# An antibody Fv against a CheY-like receiver domain

## The target surface

The surface covered by the binder centred on a helix bearing both hydrophobic and acidic side chains, bordered by a strand and several loops. It belonged to a CheY-like response regulator receiver domain protein from Aureimonas.

Target sequence: MRILIVEDDALIAMDLEDIVQARTGAECLLAATVDQALAHVSQGVDFALLDVNLRPAGATSQPIAERLQAIGVRFAFVTANPDQIPANMRSVPHVQKPFHHSEIEKALPRTSGGNGGLPRYAKPEAGAWATSPRHQA

Starting Fv: VH: EVQLVQSGAEVKKPGSSVKVSCKASGGSFSNSYYSWVRQAPGQGLEWMGGIKPSLGLTNYAQKFQGRVTITADESTSTAYMELSSLRSEDTAVYYCARLRVRADISVYSWGQGTLVTVSS VL: NFMLTQPHSVSESPGKTVTISCTRSSGSFDRRYVYWYQQRPGSAPTTVIYRGDNRPSGVPDRFSGSIDSSSNSASLTISGLKTEDEADYYCQSRDSSVKELVFGGGTKLTVL

This is the structural model for those sequences.
């Protein structure tokens, strides 16, 4: 599983990476700019954590969020300013900064083998799909 | 184990700039975070900022915003800290520290320090 | 934004136990961001505790860290004190909203 982390603060990015790896064991892909993030998306990602505001000043993660929606990849926002989430994306899950690690863990996709235990093949049911809103591209 | 070797001591005049280097050896440079911390004589540790070279991401302490520039050169595995408009209060030992992150390990390793003396 | 307060100095006899406190002025500690450093005179700091209570390789198990949320403090405990433990000790922390790392003022440990 490949999880994209888009964050323009290096320490917060490393904190998120640590939480994601400990919880899911996923390969983490870090990006600080829209261009870096879109390059990772083009190579394939399964989930993303997005800050809203990025570098340079005035840039946002909106192009990344739109691309992820267009290809059916789920994501959550991690932001100090949830009011700045675009109105058409207010149904996307978000975590407000400052955050406790448990809040990030709750926003992550569940993995059947996260603890290195005996994962079971997921049944063909729509449980994960039924609990996650989708936007039309 | 990664070692951090810093550039040698410097004597500077007020109003000038200093650029301290920190070369990492024996490990991966780009995916680590490099912190800069100073210590004035007889004083405590004070964080100045840091960089994650693979992302070109920097953080600066508010106290130093506008006077400090932190950069990295991946081809030489070297981080740099430049402090401008030097004053006598900037006389300190300047340390680089590398944050190594693996699964459940997050540990700083420190360079030997660089004494910068600002005097007229 | 927040300050970390340590006692200026502590002293204790060889073989005994000492605890060095680090009190956060506002907001709660997150153990993921709690570090302790040892600095001997004339030397660079070295990490003795990371993520609240973990020891790097080579740090003796007589060094331990803890966090007490009721007093909003982190502690470094050194048992079986040796004369080589005489050093300055610094705590460091942050939280996920702060772009800065914060150091405590440092504690001089004297082993008599």
């Amino acid at each position: 599983m490949r999880i994209l982390i888009v964050e323009d603060d290096a320490l917060i990015a490393m904190d998120l990476e640590d939480i994601v790896q400990a919880r899911t064991g996923a390969e983490c892909l870090l990006a600080a700019t829209v261009d870096q993030a879109l390059a990772h998306v083009s190579q394939g990602v399964d989930f993303a954590l997005l800050d809203v505001n990025l570098r340079p000043a005035g840039a946002t993660s909106q192009p990344i969020a739109e691309r992820l929606q267009a290809i059916g990849v789920r994501f959550a926002f991690v932001t100090a300013n949830p009011d700045q989430i675009p109105a058409n994306m207010r149904s996307v899950p978000h975590v407000q900064k400052p955050f406790h690690h448990s809040e990030i863990e709750k926003a992550l996709p569940r993995t059947s083998g996260g603890n290195g235990g005996l994962p079971r093949y997921a049944k063909p049911e729509a449980g994960a799909w039924a609990t996650s809103p989708r936007h039309q591209a | 184990e990664v070692q951090l070797v810093q550039s040698g001591a410097e004597v500077k005049k007020p109003g000038s700039s200093v650029k301290v280097s920190c070369k990492a050896s024996g490990g991966s440079f780009s995916n680590s975070y490099y912190s800069w911390v100073r210590q004035a004589p007889g004083q405590g540790l004070e964080w100045m900022g840091g960089i994650k070279p693979s992302l070109g991401l920097t953080n600066y302490a508010q106290k130093f915003q506008g006077r400090v520039t932190i950069t990295a050169d991946e081809s030489t595995s070297t981080a740099y800290m430049e402090l401008s408009s030097l004053r006598s209060e900037d006389t300190a030992v300047y340390y680089c520290a590398r944050l190594r992150v693996r699964a459940d390990i997050s540990v700083y390793s420190w360079g030997q320090g660089t004494l910068v003396t600002v005097s007229s | 934004n927040f300050m970390l307060t340590q006692p200026h100095s502590v002293s204790e006899s060889p073989g005994k136990t000492v605890t060095i406190s680090c009190t956060r002025s506002s907001g709660s500690f997150d153990r993921r961001y709690v570090y302790w450093y040892q600095q001997r005179p004339g030397s660079a700091p070295t990490t003795v505790i990371y993520r609240g209570d973990n020891r790097p390789s080579g740090v003796p198990d007589r060094f331990s860290g803890s966090i007490d949320s009721s007093s909003n403090s982190a502690s470094l405990t050194i048992s079986g004190l040796k004369t080589e433990d005489e050093a300055d000790y610094y705590c460091q922390s942050r939280d996920s909203s702060v772009k800065e790392l914060v150091f405590g003022g440092g504690t001089k440990l004297t082993v008599l």

All structures and outcomes came from computational prediction, and none was measured experimentally. Binder residues are marked HC (heavy chain) or LC (light chain) and numbered sequentially along each chain; unmarked residues are the target's. Each trial was compared with the parent, the best design up to that point.

## The heavy-chain loops

In trial 1, HC N59L in CDR-H2 raised predicted affinity and was carried forward. The asparagine had hydrogen-bonded to Asp9, whereas leucine only grazed Arg55. The binder shifted: HC Leu99 left Met14, the HC Asp104 backbone gained a hydrogen bond to Asp18, and LC Arg32 settled against Asp15. This repositioning may have mattered more than the leucine's own contact.

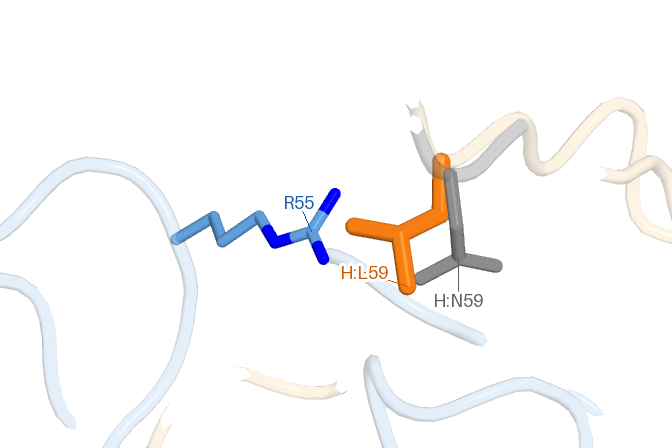
HC N59L beside target Arg55, with the old side chain gray, the new one orange and the target blue. Here and below, any dashes link polar atoms that lie close in one sampled model; the description keeps to bonds found in a majority of the models.

HC K52S, in trial 2, was predicted to bind more weakly. Lysine had lain against Ala10 and Met14, but serine scarcely reached Ala10. In the altered pose HC Leu55 met Ala10, while HC Asp104 lost its bond to Asp18. Serine was probably too short to cover this nonpolar patch.

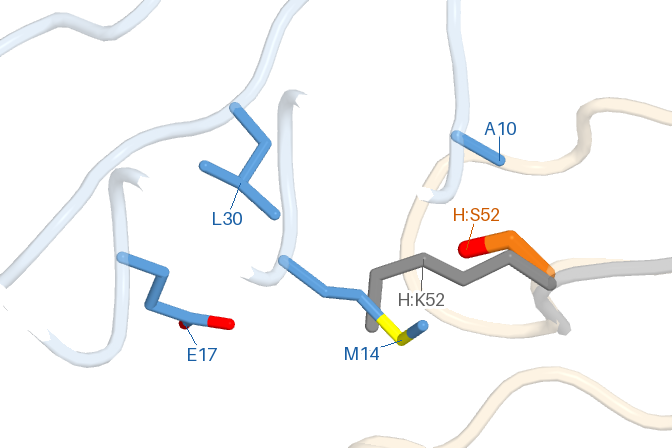
HC K52S with target Ala10, Met14, Glu17 and Leu30.

Trial 3, HC Y33L in CDR-H1, left predicted affinity about the same and was not retained. The pose moved, and leucine kept the tyrosine's contacts with Leu11 and Met14 while giving up Ala10.

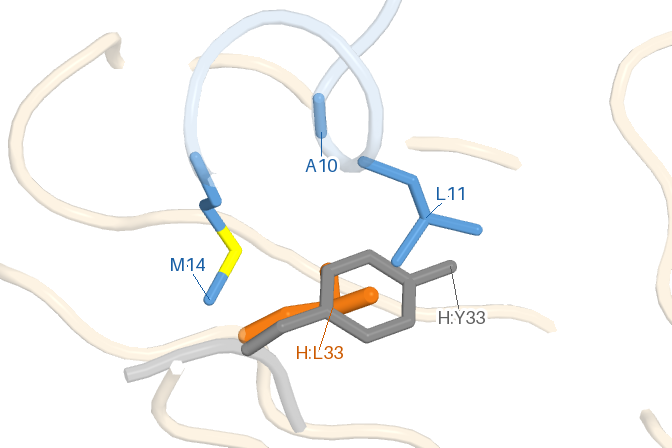
HC Y33L with target Ala10, Leu11 and Met14.

In trial 4, HC R100H in CDR-H3 was predicted to destabilize the complex. Arginine had only brushed Met14 and histidine made no persistent contact, so the effect was probably indirect. As the binder moved, the backbones of HC Ala103 and HC Asp104 lost their hydrogen bonds to Asp18, and LC Arg32 ceased to rest on Asp15.

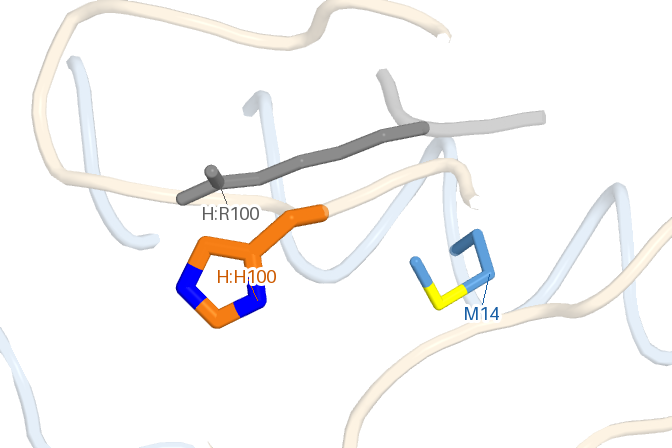
HC R100H with target Met14.

Trial 5 combined HC K52L + HC D104G, which was predicted to bind more tightly and became the parent. Leucine covered Ala10 and Met14 as lysine had, glycine preserved the backbone bond to Asp18, and LC Asp30 gained contact with Pro98. Leucine may suit the nonpolar patch by lacking a charge, and glycine removed a carboxylate near acidic Asp18, but neither mutation was tested alone.

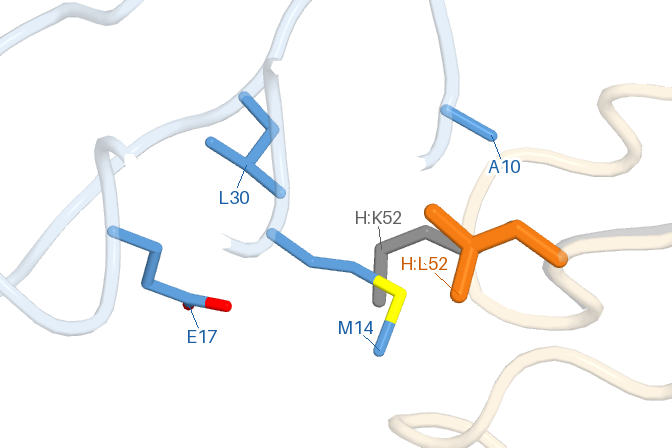
HC K52L with target Ala10, Met14, Glu17 and Leu30.

The reversion HC L59N, trial 6, made little difference to predicted affinity, and leucine stayed. Both residues merely skimmed Arg55, and asparagine did not recover its bond to Asp9. LC Arg32 gained a hydrogen bond to the Phe99 backbone, while LC Asp30 left Pro98. This parent apparently did not depend on leucine here.

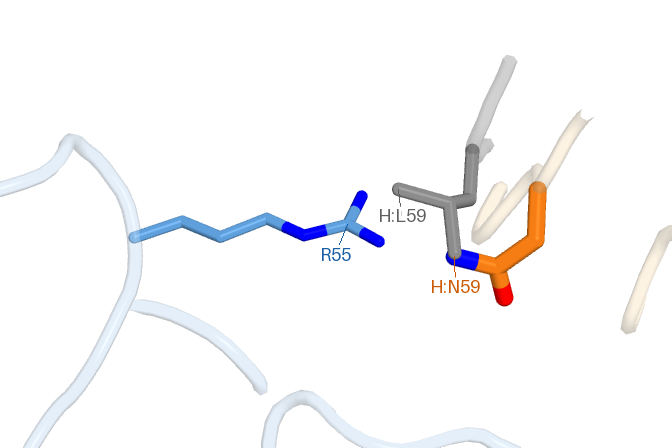
HC L59N with target Arg55.

## The loops around target Met14 and Asp18

For HC V101R + HC R102H, in trial 7, predicted affinity was lower. Valine had rested on Met14 and Asp18; in a shifted pose, the new arginine lay against Met14 and Asp15, hydrogen-bonding to the former's backbone and forming a salt bridge with the latter. Histidine lost its predecessor's faint contact with Asp18. HC Leu99 and LC Arg32 also gained interactions, so the contacts did not readily explain the decline.

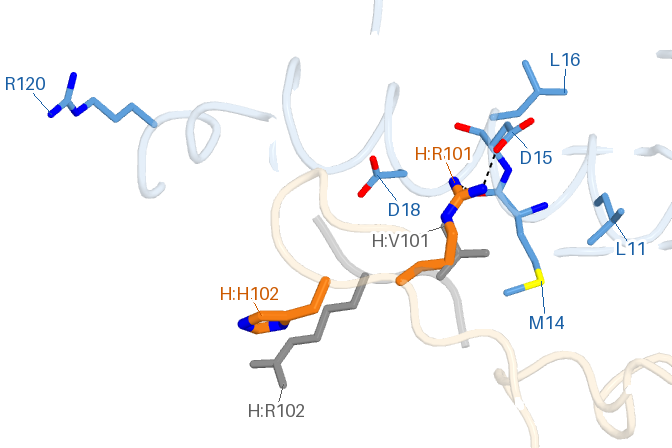
HC V101R + HC R102H with target residues including Met14, Asp15 and Asp18.

Trial 8, HC A103Y + LC R32S, was predicted to bind about as tightly as the parent, which was kept. Tyrosine preserved the backbone bond to Asp18, leaned on Pro119 and added a main-chain hydrogen bond with Ala122. Serine gave up the arginine's salt bridge to Asp15 and its packing against Asp15 and Phe99. Gains and losses may have cancelled, or both may have been unimportant.

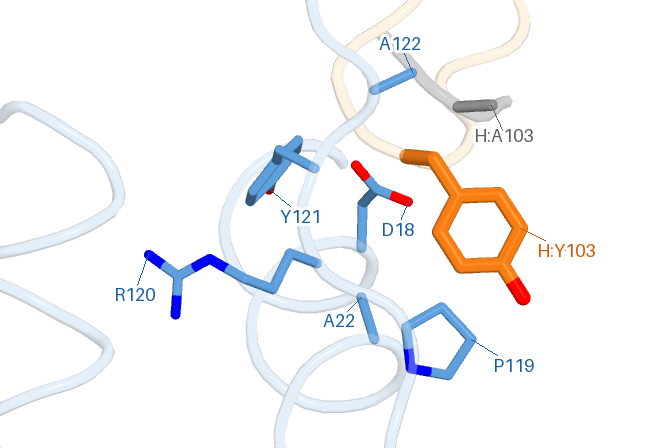
HC A103Y with target residues including Asp18, Pro119 and Ala122.

HC R100I, trial 9, had no appreciable effect on predicted affinity and was set aside. Like histidine earlier, isoleucine lost the marginal Met14 contact, but this time the pose and the bonds to Asp18 survived. That suggested the loop's placement counted for more than the arginine itself.

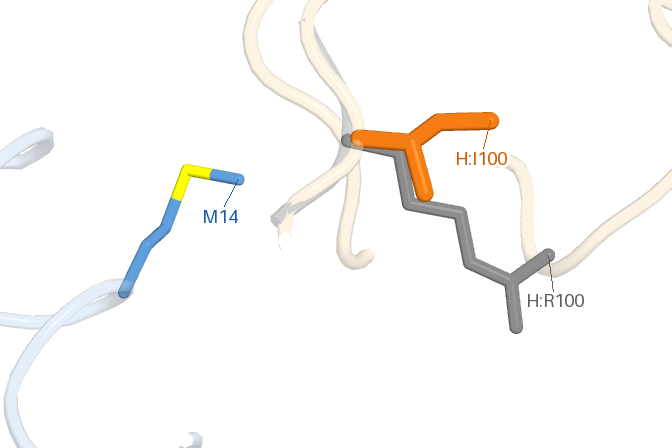
HC R100I with target Met14.

Trial 10 repeated HC Y33L on the current parent, and predicted affinity fell. Leucine again held Leu11 and Met14 but missed Ala10, which the larger aromatic ring had reached. The same loss had been tolerated in trial 3, so its cost seemed to depend on the surrounding sequence, in a way the contacts did not reveal.

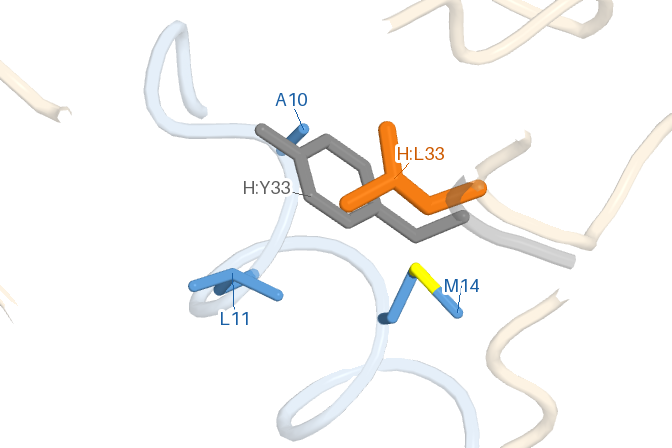
HC Y33L in trial 10, with target Ala10, Leu11 and Met14.

## The light chain near target Asp9 and Asp15

In trial 11, LC R32V + LC R94L was predicted to bind far more weakly. LC Arg32 had formed a salt bridge with Asp15 and touched Phe99, while LC Arg94 had paired with Asp9 and lain against Leu11. Their nonpolar replacements hardly reached the aspartates, and HC Leu99 replaced HC Tyr33 against Leu11. Removing two positive charges from an acidic surface was a plausible cause. The milder result of trial 8 pointed toward LC Arg94, without isolating it.

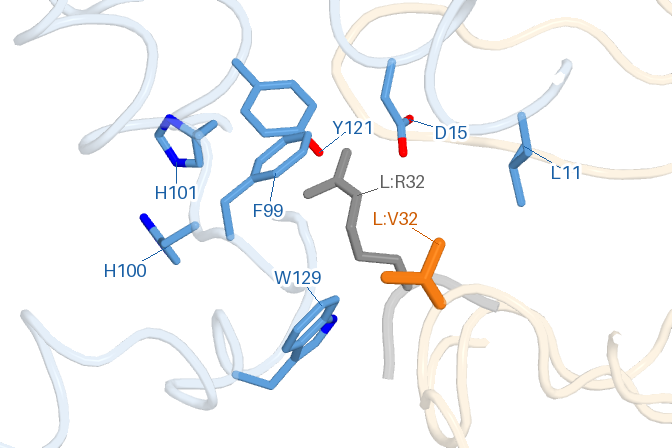
LC R32V with target residues including Asp15, Phe99 and His101.

Predicted affinity was essentially unchanged by LC S96M in trial 12, and the parent stood. Serine had been at the fringe of Asp9; the longer methionine made only glancing contact with Asp9 and Ile12, and LC Asp30 parted from Pro98.

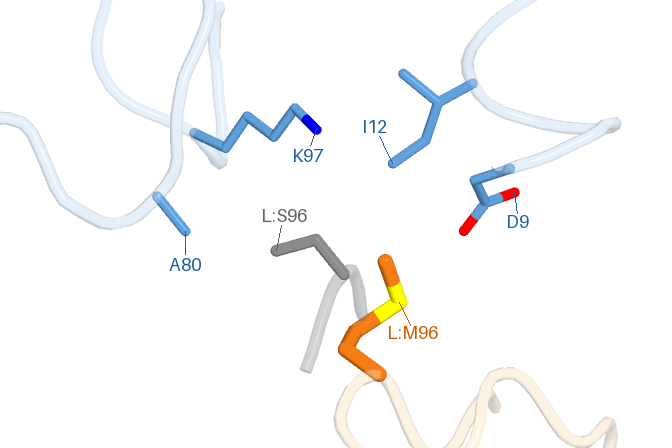
LC S96M with target Asp9, Ile12, Ala80 and Lys97.

HC V101K + LC Y33L, trial 13, was predicted to destabilize the complex greatly. Lysine kept Met14 but exchanged the valine's Asp18 contact for a salt bridge with Glu17. Leucine still touched Asp15, but lost the tyrosine's hydrogen bond to it and its contact with Leu11. The binder shifted, breaking both CDR-H3 backbone bonds to Asp18 and moving the packing of LC Arg32 from Asp15 to His101. New contacts, including a bond from HC Ser106 to Asp18, apparently could not compensate.

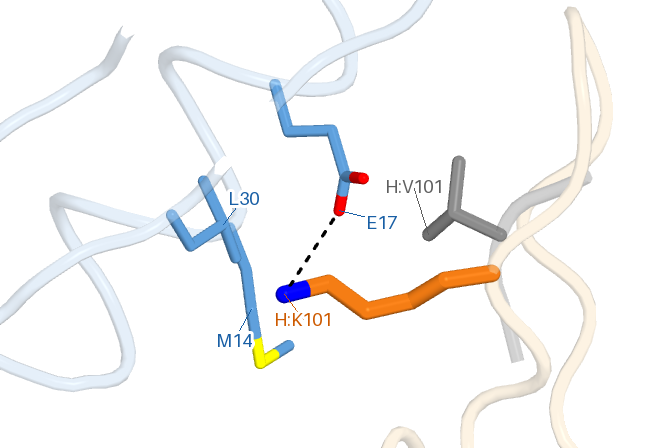
HC V101K with target Met14, Glu17 and Leu30.

## The target strand and the adjoining helix

Trial 14 introduced HC L55K + LC R94V, and predicted affinity was much lower. Leucine had covered Leu30 and Ala31 on the strand, whereas lysine held only Leu30. Valine lost the arginine's salt bridge to Asp9 and most of its contact with Leu11. The pose changed, and HC Leu52 left Ala10. Either mutation could have been responsible, although this large drop, like that in trial 11, accompanied removal of LC Arg94.

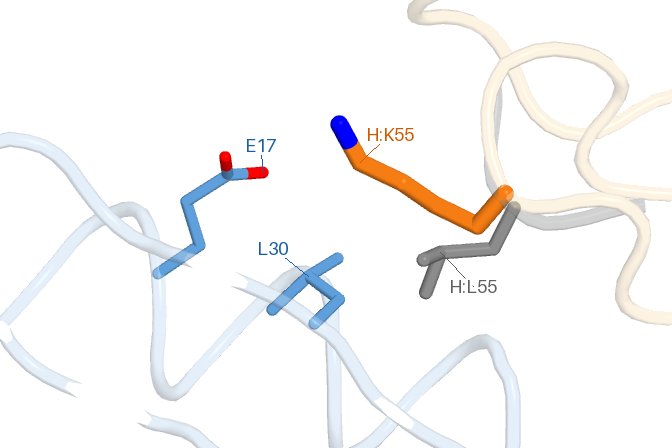
HC L55K with target Glu17 and Leu30.

With HC V101I + HC R102K in trial 15, the complex was predicted to be about as stable as before, and the pair was not adopted. Isoleucine retained Met14 and Asp18 and added Asp15, while lysine, like arginine, only grazed Asp18. LC Arg32 gained a bond to the Phe99 backbone. Conserving each side chain's character probably allowed the loop to stay in place.

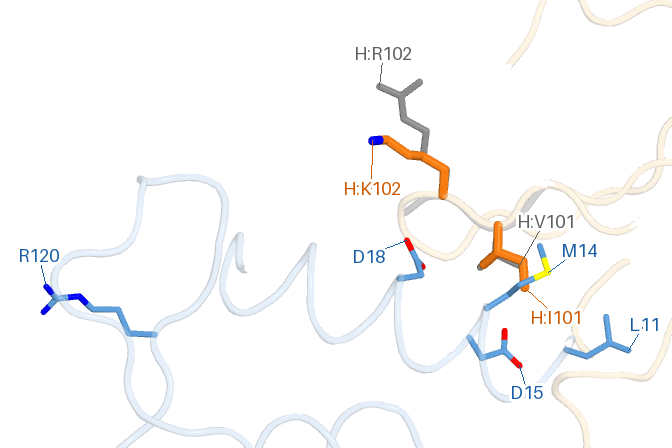
HC V101I + HC R102K with target residues including Met14, Asp15 and Asp18.

In trial 16, HC L55E + HC G104V sharply lowered predicted affinity. Glutamate kept Leu30 but lost Ala31, and valine lost the glycine's backbone bond to Asp18. In the shifted pose HC Leu57 left Asp8, although LC Arg32 bonded to the Phe99 backbone. An added negative charge may have suited this acidic site poorly, and a branched residue may have strained CDR-H3; the two effects could not be separated.

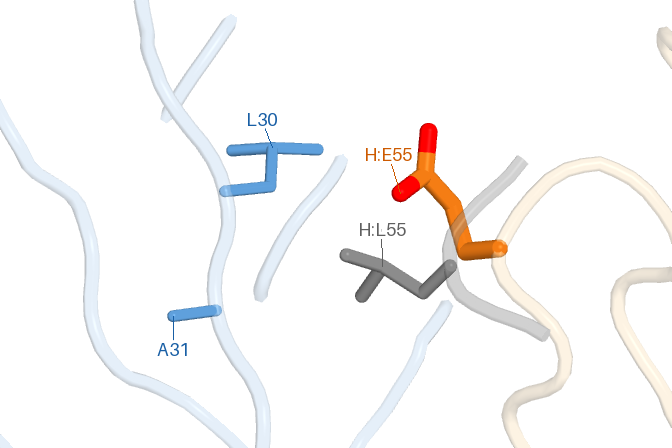
HC L55E with target Leu30 and Ala31.

## The interface as a whole

The best design was that of trial 5, carrying HC K52L + HC N59L + HC D104G. It was predicted to bind far more tightly than the starting Fv, and its interface was modelled with confidence.

Final Fv: VH: EVQLVQSGAEVKKPGSSVKVSCKASGGSFSNSYYSWVRQAPGQGLEWMGGILPSLGLTLYAQKFQGRVTITADESTSTAYMELSSLRSEDTAVYYCARLRVRAGISVYSWGQGTLVTVSS VL: NFMLTQPHSVSESPGKTVTISCTRSSGSFDRRYVYWYQQRPGSAPTTVIYRGDNRPSGVPDRFSGSIDSSSNSASLTISGLKTEDEADYYCQSRDSSVKELVFGGGTKLTVL

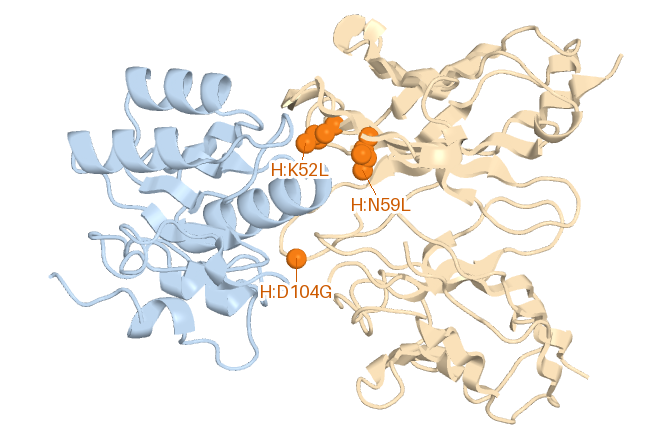
The final complex, with the target pale blue, the binder pale orange and the side chains that differ from the start as orange spheres.

The predictions favored hydrophobic cover for Ala10, Leu11 and Met14, shared among aromatic HC Tyr33, aliphatic HC Leu52 and valine or isoleucine at HC position 101. HC Leu55 and HC Leu57 extended it across Leu30 to Ala32. The surrounding acids were best served by polar partners: LC Arg94 for Asp9; LC Tyr33, LC Arg32 and LC Arg51 for Asp15; LC Lys99 for Asp8; and the backbones of HC Ala103 and HC Gly104 for Asp18. HC position 59 and LC position 96 allowed some latitude.

The predictions argued against serine at HC position 52, histidine at HC position 100 and, in the final background, leucine at HC position 33. On the less direct evidence of paired mutations, they also favored keeping HC positions 55 and 101 uncharged, avoiding valine at HC position 104, and leaving LC Tyr33 and LC Arg94 in place.